# Fitting a nanobody to a strand and helix of an acetyltransferase

An exposed strand offers backbone hydrogen bonds, while a neighbouring helix can mix greasy side chains with charged ones. A binder covering both has to displace water without stranding polar groups. That was the problem posed by this site on a GCN5-related N-acetyltransferase from Terriglobia.

Target sequence: MTETRIRPATSADIATVVRHRQQMFADMGRGTRADLDAMGTTTTTYLRDAMPAGRYQGWLAETAEGRVVAGVGIAIVAWPGSPDDLAPRRGWVINVYTEAEYRRRGIAKRLMEMLVEWCRANGFGSVALHASPLGRALYEGIGFKPTNEMRLKL

Starting nanobody: QVQLQESGGGLVQAGGSLRLSCAASGNTFNILIYGWYRQAPGKERELVASIFLSGSANYADSVKGRFTISRDNAKNTVYLQMNSLKPEDTAVYYCAASTSVGLRGGVFKEPDADYWGQGTQVTVSS

A model of the two together, with the target as the first chain:
């Protein structure tokens, strides 16, 4: 029976979170190696500023031996609110990744459930993400629903 | 660091009620679970109740139906409402908090607590 521990990510985990983000995009077939390296640099810079500022919150699952095998995070922005959600913040889930040999054990689901509960407890009225095809069933099972968001490539 | 401060303990007659409070301060953003533990003289400390961020709660069998744990995340405070008190509920009650949670076979498990309060005495007289 797999035993792991879910804990907060700290600045000491930045390299791990960056690798999770790179591998997540690689697994989706998005970006060249050069693109992913460049994104690794921008992600590192972002996390160094955002984590201590409270604009990024993350959690990692690790084995009893201390090996990190999965993670999740949320990018947090100040927001003016809306009539149906006056909360002064919005969050986007990013860096959802589980090492291949630890998949299909419920780890990603529990990390997402933890993140959702953390958001509810910390004054979020909603949380958003961009679902990959592989992740859609998981997110729908937790209760995420599609919206009318539109994107224009510039 | 997190600091936990209990209050609300005291002496009460059997069948009576008390409400314990625990105020958390410091870096509370990462607290996932609050718990109440108790320790009677000569006995090991035992989990009485725990509560997750959502308000989902677990109780020791000995207190089910009589005790209620709740949390106010805006005030960083957790409560233990103790009704129908019995002499065997006499103990020092401790507030505890954890920033982590165990996961075994896809099921959340109670972790060791990371932070502890100093305790508050509850004495139930017959």
């Amino acid at each position: 029976m797999t035993e792991t521990r879910i804990r907060p990510a700290t600045s000491a985990d930045i390299a791990t979170v960056v690798r999770h983000r790179q591998q997540m995009f690689a697994d989706m077939g998005r970006g060249t190696r050069a693109d992913l390296d460049a994104m690794g640099t921008t992600t590192t810079t972002y996390l160094r500023d955002a984590m201590p500022a409270g604009r990024y919150q993350g959690w990692l699952a690790e084995t009893a031996e201390g090996r990190v095998v999965a993670g999740v995070g949320i990018a947090i922005v100040a927001w003016p609110g809306s009539p149906d959600d006056l909360a002064p913040r919005r969050g986007w889930v990013i860096n959802v990744y589980t090492e291949a040999e630890y998949r299909r054990r419920g780890i990603a689901k529990r990390l997402m459930e933890m993140l959702v509960e953390w958001c509810r407890a910390n004054g979020f009225g909603s949380v958003a993400l961009h679902a990959s095809p592989l992740g859609r069933a998981l997110y729908e099972g937790i209760g995420f629903k599609p919206t009318n968001e539109m994107r224009l490539k510039l | 660091q997190v600091q936990l401060q209990e209050s609300g303990g005291g002496l009460v007659q059997a069948g009576g009620s008390l409400r314990l409070s625990c105020a958390a301060s410091g870096n509370t953003f990462n607290i996932l679970i609050y718990g109440w533990y108790r320790q009677a003289p000569g006995k090991e400390r035992e989990l009485v109740a725990s509560i997750f961020l959502s308000g989902s709660a677990n109780y020791a069998d000995s207190v089910k139906g009589r005790f209620t744990i709740s949390r106010d995340n805006a005030k960083n405070t957790v409560y233990l409402q103790m009704n129908s008190l019995k002499p065997e509920d006499t103990a020092v009650y401790y507030c505890a908090a954890s920033t982590s949670v165990g996961l075994r076979g896809g099921v959340f498990k109670e972790p060791d607590a990371d932070y502890w309060g100093q305790g508050t005495q509850v004495t139930v007289s017959s």

All structures and effects here came from computer prediction, and none was confirmed by experiment. Numbering runs sequentially along each chain, not by an antibody scheme. Mutations are always in the nanobody, and each mutant was compared with the working design, the best one up to that point.

## Thr99→Ser and Gly105→Arg

In CDR3, Thr99 rested against target Pro8, and Gly105 made a backbone hydrogen bond with target Thr2. Predicted affinity fell, and the mutant had no reliable docked structure. Losing a methyl group or glycine's flexibility could have been responsible.

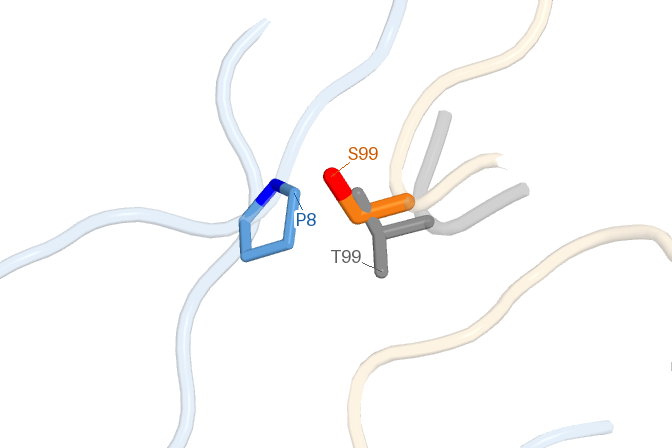
Thr99→Ser beside target Pro8, with the old side chain gray, the new one orange and target residues blue. Each close-up shows one of several predicted models, with close polar atoms joined by dashes; the description keeps to bonds found in a majority of the models.

## Asn30→Thr and Val101→Glu

Asn30 in CDR1 touched target Pro8 and hydrogen-bonded to target Gln57. Val101 in CDR3 met target Ile6 through both backbone pairing and packing. Predicted affinity dropped sharply, leaving no trustworthy pose. A carboxylate against isoleucine was a plausible cause, though Thr30 may have contributed.

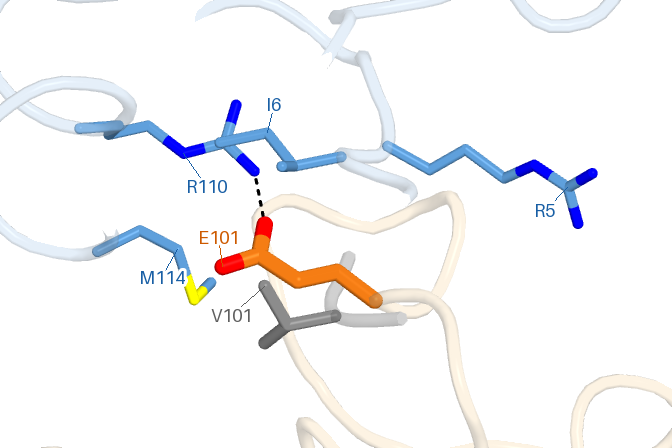
Val101→Glu with target Arg5, Ile6, Arg110 and Met114.

## Ser100→Ala and Gly102→Trp

Ser100 lay against Arg5 and Arg7 of the target strand, while Gly102 only grazed its Thr4 and Arg5. Predicted affinity rose, and this became the working design.

Ala100 kept serine's contacts, and Trp102 spread over target Glu3, Thr4, Arg5 and Ala64. The nanobody's Arg104 also gained a salt bridge to target Glu3. The added buried surface may have helped, but neither mutation was tested alone.

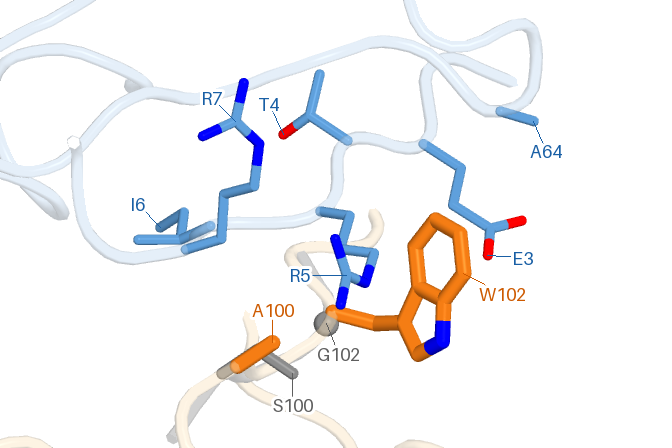
Ser100→Ala and Gly102→Trp with target Glu3 through Arg7 and Ala64.

## Phe108→Trp and Pro111→Lys

Further along CDR3, Phe108 contacted target Ile6 and Arg110, and Pro111 had no consistent partner. The mutant suffered a large fall in predicted affinity and could not be placed reliably. A bigger ring combined with the loss of a rigid proline may have unsettled the loop.

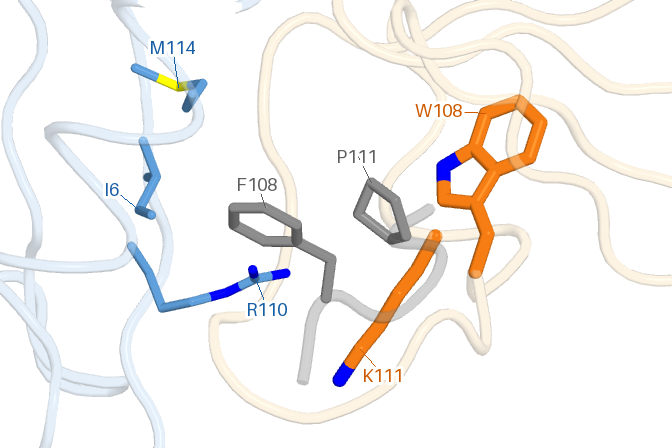
Phe108→Trp and Pro111→Lys, overlaid on the working design's pose, with target Ile6, Arg110 and Met114.

## Ser54→Asn and Phe108→Trp

Ser54 in CDR2 touched Glu117 on the target helix, and Phe108 again started against target Ile6 and Arg110. Predicted affinity held level, so neither mutation was kept. Asn54 retained the contact, and Trp108 additionally reached target Met114. Tryptophan could apparently fit here, so it was unlikely to explain the previous fall alone.

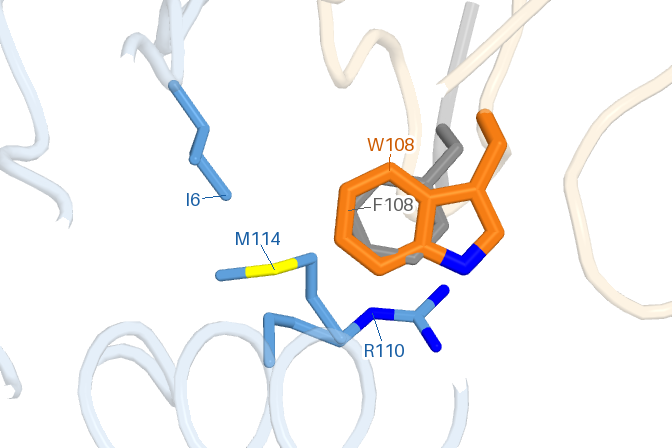
Phe108→Trp with target Ile6, Arg110 and Met114.

## Leu103→Thr and Gly105→Gln

Leu103 paired its backbone with target Thr4 and leaned on target Ile6 and Arg110. Gly105 now only brushed target Thr2. Predicted affinity fell steeply, with no dependable pose to inspect. Both mutants that replaced Gly105 had lost their pose, hinting that the loop needed glycine there, although each carried another mutation.

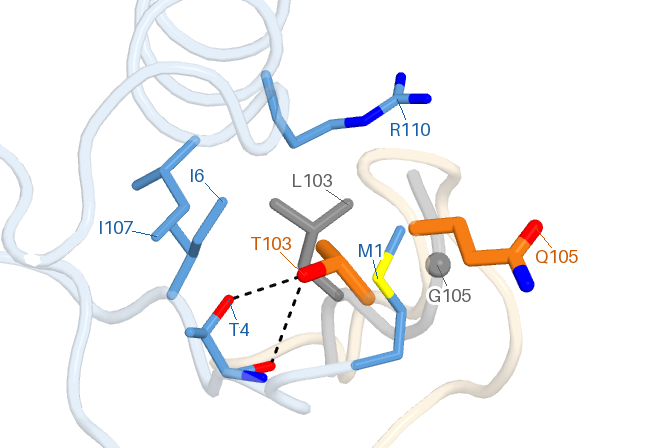
Leu103→Thr and Gly105→Gln with target Met1, Thr4, Ile6, Ile107 and Arg110.

## Trp102→Asp and Arg104→Ala

Trp102 covered target Glu3, Thr4, Arg5 and Ala64, and Arg104 formed a salt bridge with that same glutamate. Predicted affinity went down. Both replacements made only glancing contact, so the loop probably lost useful coverage of the strand. Asp102 may also have been repelled by target Glu3.

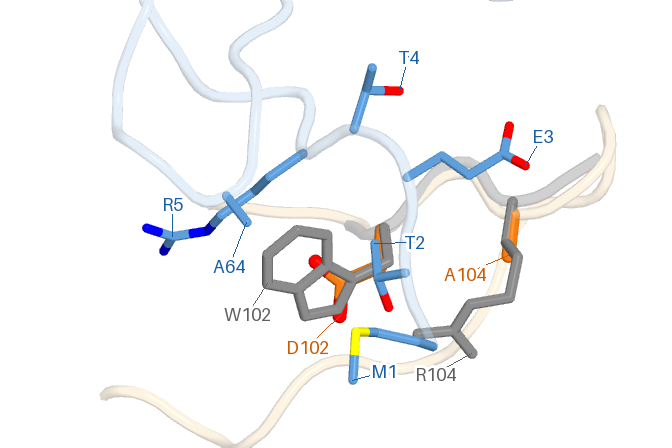
Trp102→Asp and Arg104→Ala with target Met1 through Arg5 and Ala64.

## Leu32→Phe and Ala100→Thr

Leu32 in CDR1 sat against target Met114, and Ala100 against target Arg5 and Arg7. The pair lowered predicted affinity. The larger residues kept those partners, but the backbone hydrogen bond between the nanobody's Phe29 and target Trp118 disappeared. Extra bulk may have nudged CDR1 out of place.

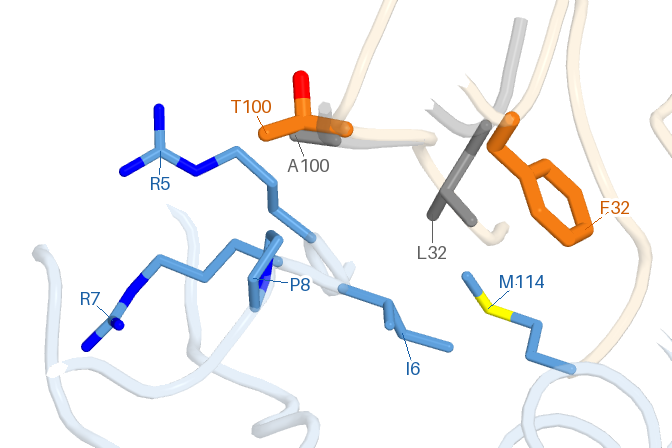
Ala100→Thr and Leu32→Phe with target Arg5 through Pro8 and Met114.

## Phe29→Ser and Glu110→Met

Phe29 touched target Gln57 and hydrogen-bonded through its backbone to target Trp118. The nanobody's Glu110, in CDR3, had no stable contact. Predicted affinity rose substantially, and both mutations were carried forward.

Ser29 kept the backbone bond and added one to target Asn122, while Met110 still had no steady partner. The nanobody's Phe52 gained contact with target Met114 and Glu117, and its Phe108 with Met114, although Asn30 lost its contacts. Removing the ring may have let the nanobody settle against the helix, but an indirect effect of Met110 could not be excluded.

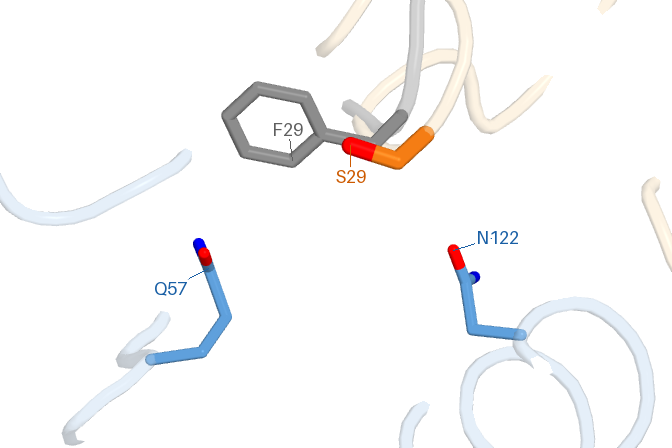
Phe29→Ser with target Gln57 and Asn122.

## Leu53→Thr and Phe108→Tyr

Leu53 in CDR2 lay across target Glu117 and Trp118, and Phe108 across target Arg110 and Met114. A large fall in predicted affinity followed. Thr53 merely skimmed Glu117, and Tyr108 hardly reached Arg110. Both mutations added a hydroxyl where nonpolar groups had met the helix, and either could have loosened the fit.

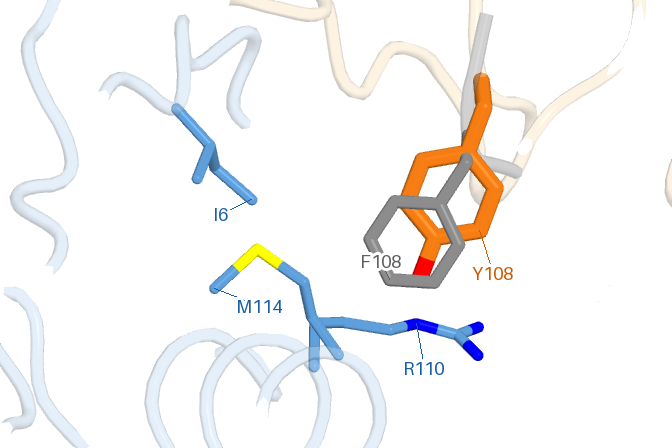
Phe108→Tyr with target Ile6, Arg110 and Met114.

## Phe52→Trp and Ser54→Leu

In CDR2, Phe52 contacted target Met114 and Glu117, and Ser54 shared the glutamate. Predicted affinity declined. Trp52 kept both partners, but Leu54 shifted to target Ala121, and Ser29 lost its bond to target Asn122. The bulkier pair perhaps altered how the nanobody sat on the helix.

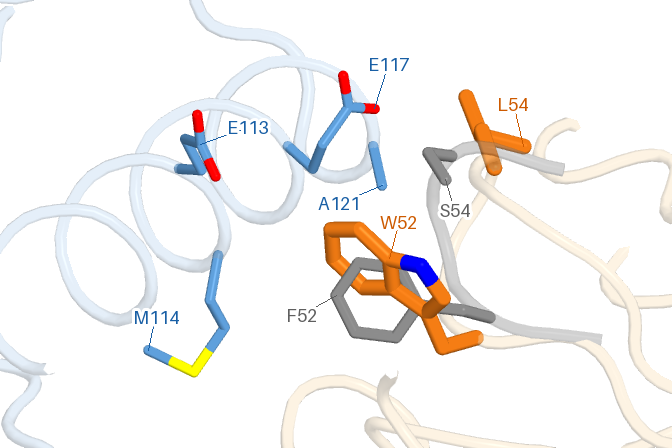
Phe52→Trp and Ser54→Leu with target Glu113, Met114, Glu117 and Ala121.

## Ser54→Asn and Pro111→Lys

Ser54 bordered target Glu117, and Pro111 still lacked a regular partner. Predicted affinity was essentially unchanged, and the working design stayed. Asn54 preserved the contact, while Lys111 formed a salt bridge to target Glu3 as Arg104 lost its own, probably an even exchange. Lys111 was tolerated in this background, leaving its earlier loss alongside Trp108 unexplained by contacts.

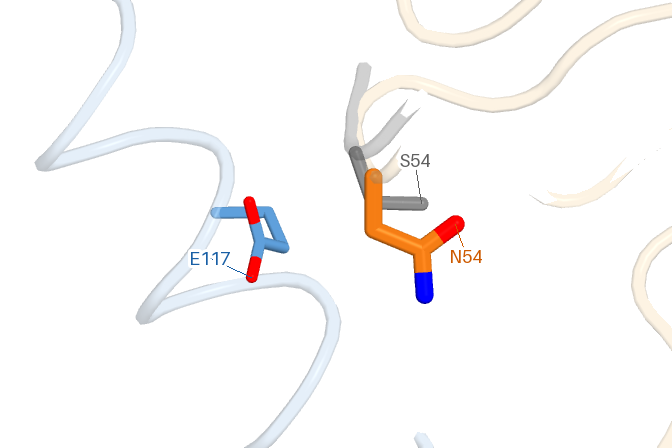
Ser54→Asn beside target Glu117.

## Leu103→Asp and Arg104→Asn

Leu103 was backbone-paired with target Thr4 and touched target Ile6 and Arg110, while Arg104 was salt-bridged to target Glu3. Predicted affinity rose, making this the working design.

Asp103 kept the backbone pairing and formed a salt bridge with target Arg110. Asn104 still touched Glu3, though without a charge pair. The nanobody's Phe108 regained target Ile6, and its Leu53 reached target Ala121. The new salt bridge was a likely contributor, perhaps helped by Phe108 covering the isoleucine that leucine had left.

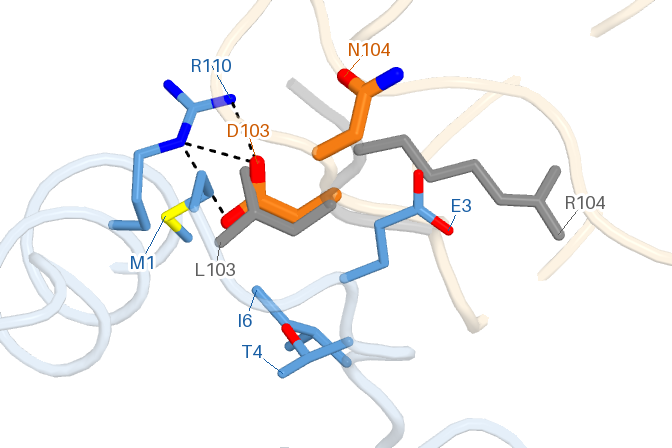
Leu103→Asp and Arg104→Asn with target Met1, Glu3, Thr4, Ile6 and Arg110.

## Trp102→Gln and Val107→Glu

Trp102 rested on target Glu3 and Arg5, and Val107 in CDR3 scarcely met target Arg110. Predicted affinity stayed about the same, and the pair was not adopted. Gln102 hydrogen-bonded to the backbone of target Thr4, possibly compensating for the lost ring. Glu107 remained peripheral, forming no salt bridge despite the nearby arginine.

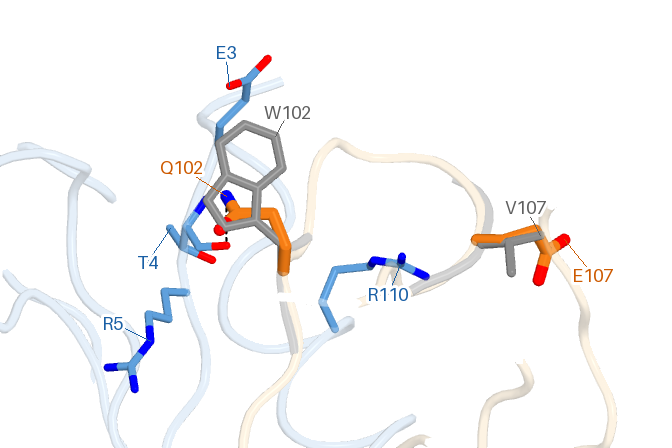
Trp102→Gln and Val107→Glu with target Glu3, Thr4, Arg5 and Arg110.

## Ala100→His and Asp103→Leu

Ala100 touched target Arg7, and Asp103 bonded to the backbone of target Thr4 and the charge of target Arg110. Predicted affinity fell heavily. Leu103 kept the backbone bond and regained target Ile6 but gave up the salt bridge, while His100 lay against target Arg5 and Arg7. Leucine had served in earlier designs, so crowding by histidine may have added to the cost.

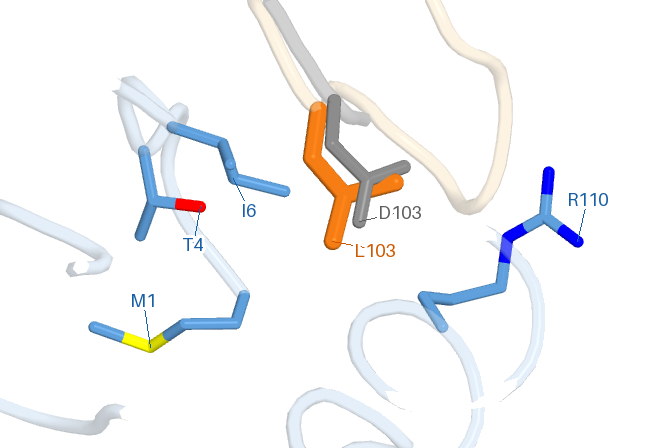
Asp103→Leu with target Met1, Thr4, Ile6 and Arg110.

## Leu53→Asp and Thr99→Asn

Leu53 spanned target Glu117, Trp118 and Ala121, and Thr99 adjoined target Pro8. The fall in predicted affinity was large. Asn99 kept its contact, but Asp53 was left just grazing Glu117, and the nanobody's Phe52 and Ser54 both lost that residue. Like charges and lost hydrophobic packing probably pushed CDR2 away.

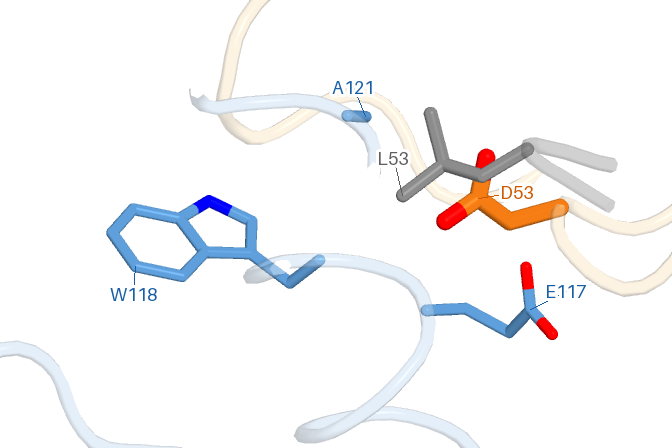
Leu53→Asp with target Glu117, Trp118 and Ala121.

## Thr99→Phe and Phe108→Trp

Thr99 contacted target Pro8, and Phe108 lay among target Ile6, Arg110 and Met114. Predicted affinity barely moved, so the working design stood. Both new rings kept the same partners, while Leu53 lost target Ala121 and Val101 lost its packing against target Ile6. There seemed to be room for more bulk, but no net benefit.

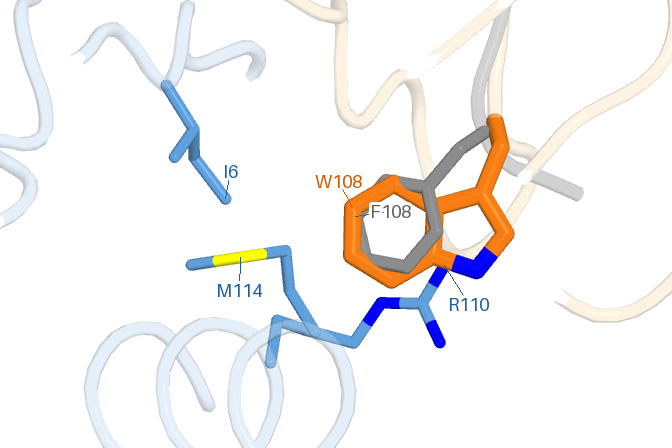
Phe108→Trp with target Ile6, Arg110 and Met114.

## Leu32→Phe and Thr99→Arg

Leu32 touched target Met114, and Thr99 touched target Pro8. Predicted affinity dropped markedly. Arg99 stayed by the proline, and Phe32 extended to target Trp59 and Trp118, but Leu53 lost Trp118 and Phe108 lost target Ile6. Phe32 may have disturbed neighbouring contacts, as suspected earlier, and Arg99 brought positive charge toward an arginine-bearing strand.

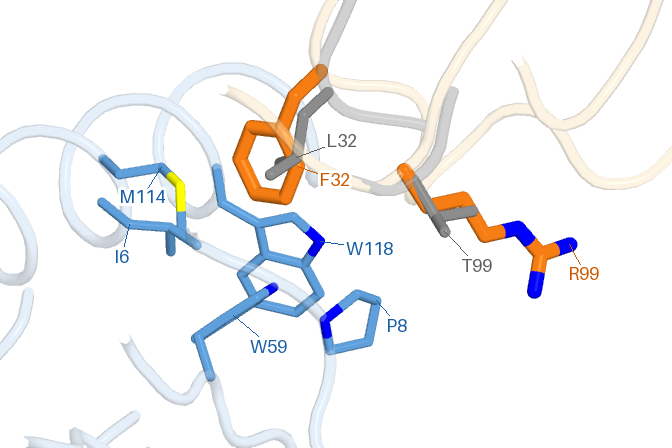
Leu32→Phe and Thr99→Arg with target Ile6, Pro8, Trp59, Met114 and Trp118.

## What this target wants from a binder

The best design combined Phe29→Ser, Ser100→Ala, Gly102→Trp, Leu103→Asp, Arg104→Asn and Glu110→Met. Its predicted affinity was far above the starting nanobody's, and its interface was modelled with confidence.

Final nanobody: QVQLQESGGGLVQAGGSLRLSCAASGNTSNILIYGWYRQAPGKERELVASIFLSGSANYADSVKGRFTISRDNAKNTVYLQMNSLKPEDTAVYYCAASTAVWDNGGVFKMPDADYWGQGTQVTVSS

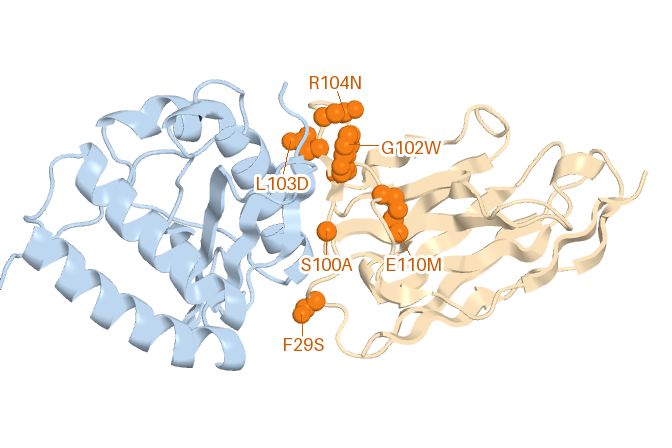
The final complex, with the target pale blue, the nanobody pale orange and side chains differing from the start as orange spheres.

Along the strand, the predictions favored CDR3 backbone pairing from Val101 to target Ile6 and from Asp103 to target Thr4. They favored a small residue at 100, a nonpolar one at 101, tryptophan or glutamine at 102, and an acid at 103 facing target Arg110, which also bonded to the backbone of Gly106.

On the helix, they favored hydrophobic side chains: Leu32 and Phe52 against target Met114, Leu53 across target Glu117, Trp118 and Ala121, and phenylalanine or tryptophan at 108. Small polar residues suited the edges, with Ser29 bonding through its backbone to target Trp118, and serine or asparagine at 54.

Since mutations came in pairs, the warnings remained inferences. The predictions argued against polar residues at 53, an acid at 101, extra bulk at 32 or 100, and replacing Gly105.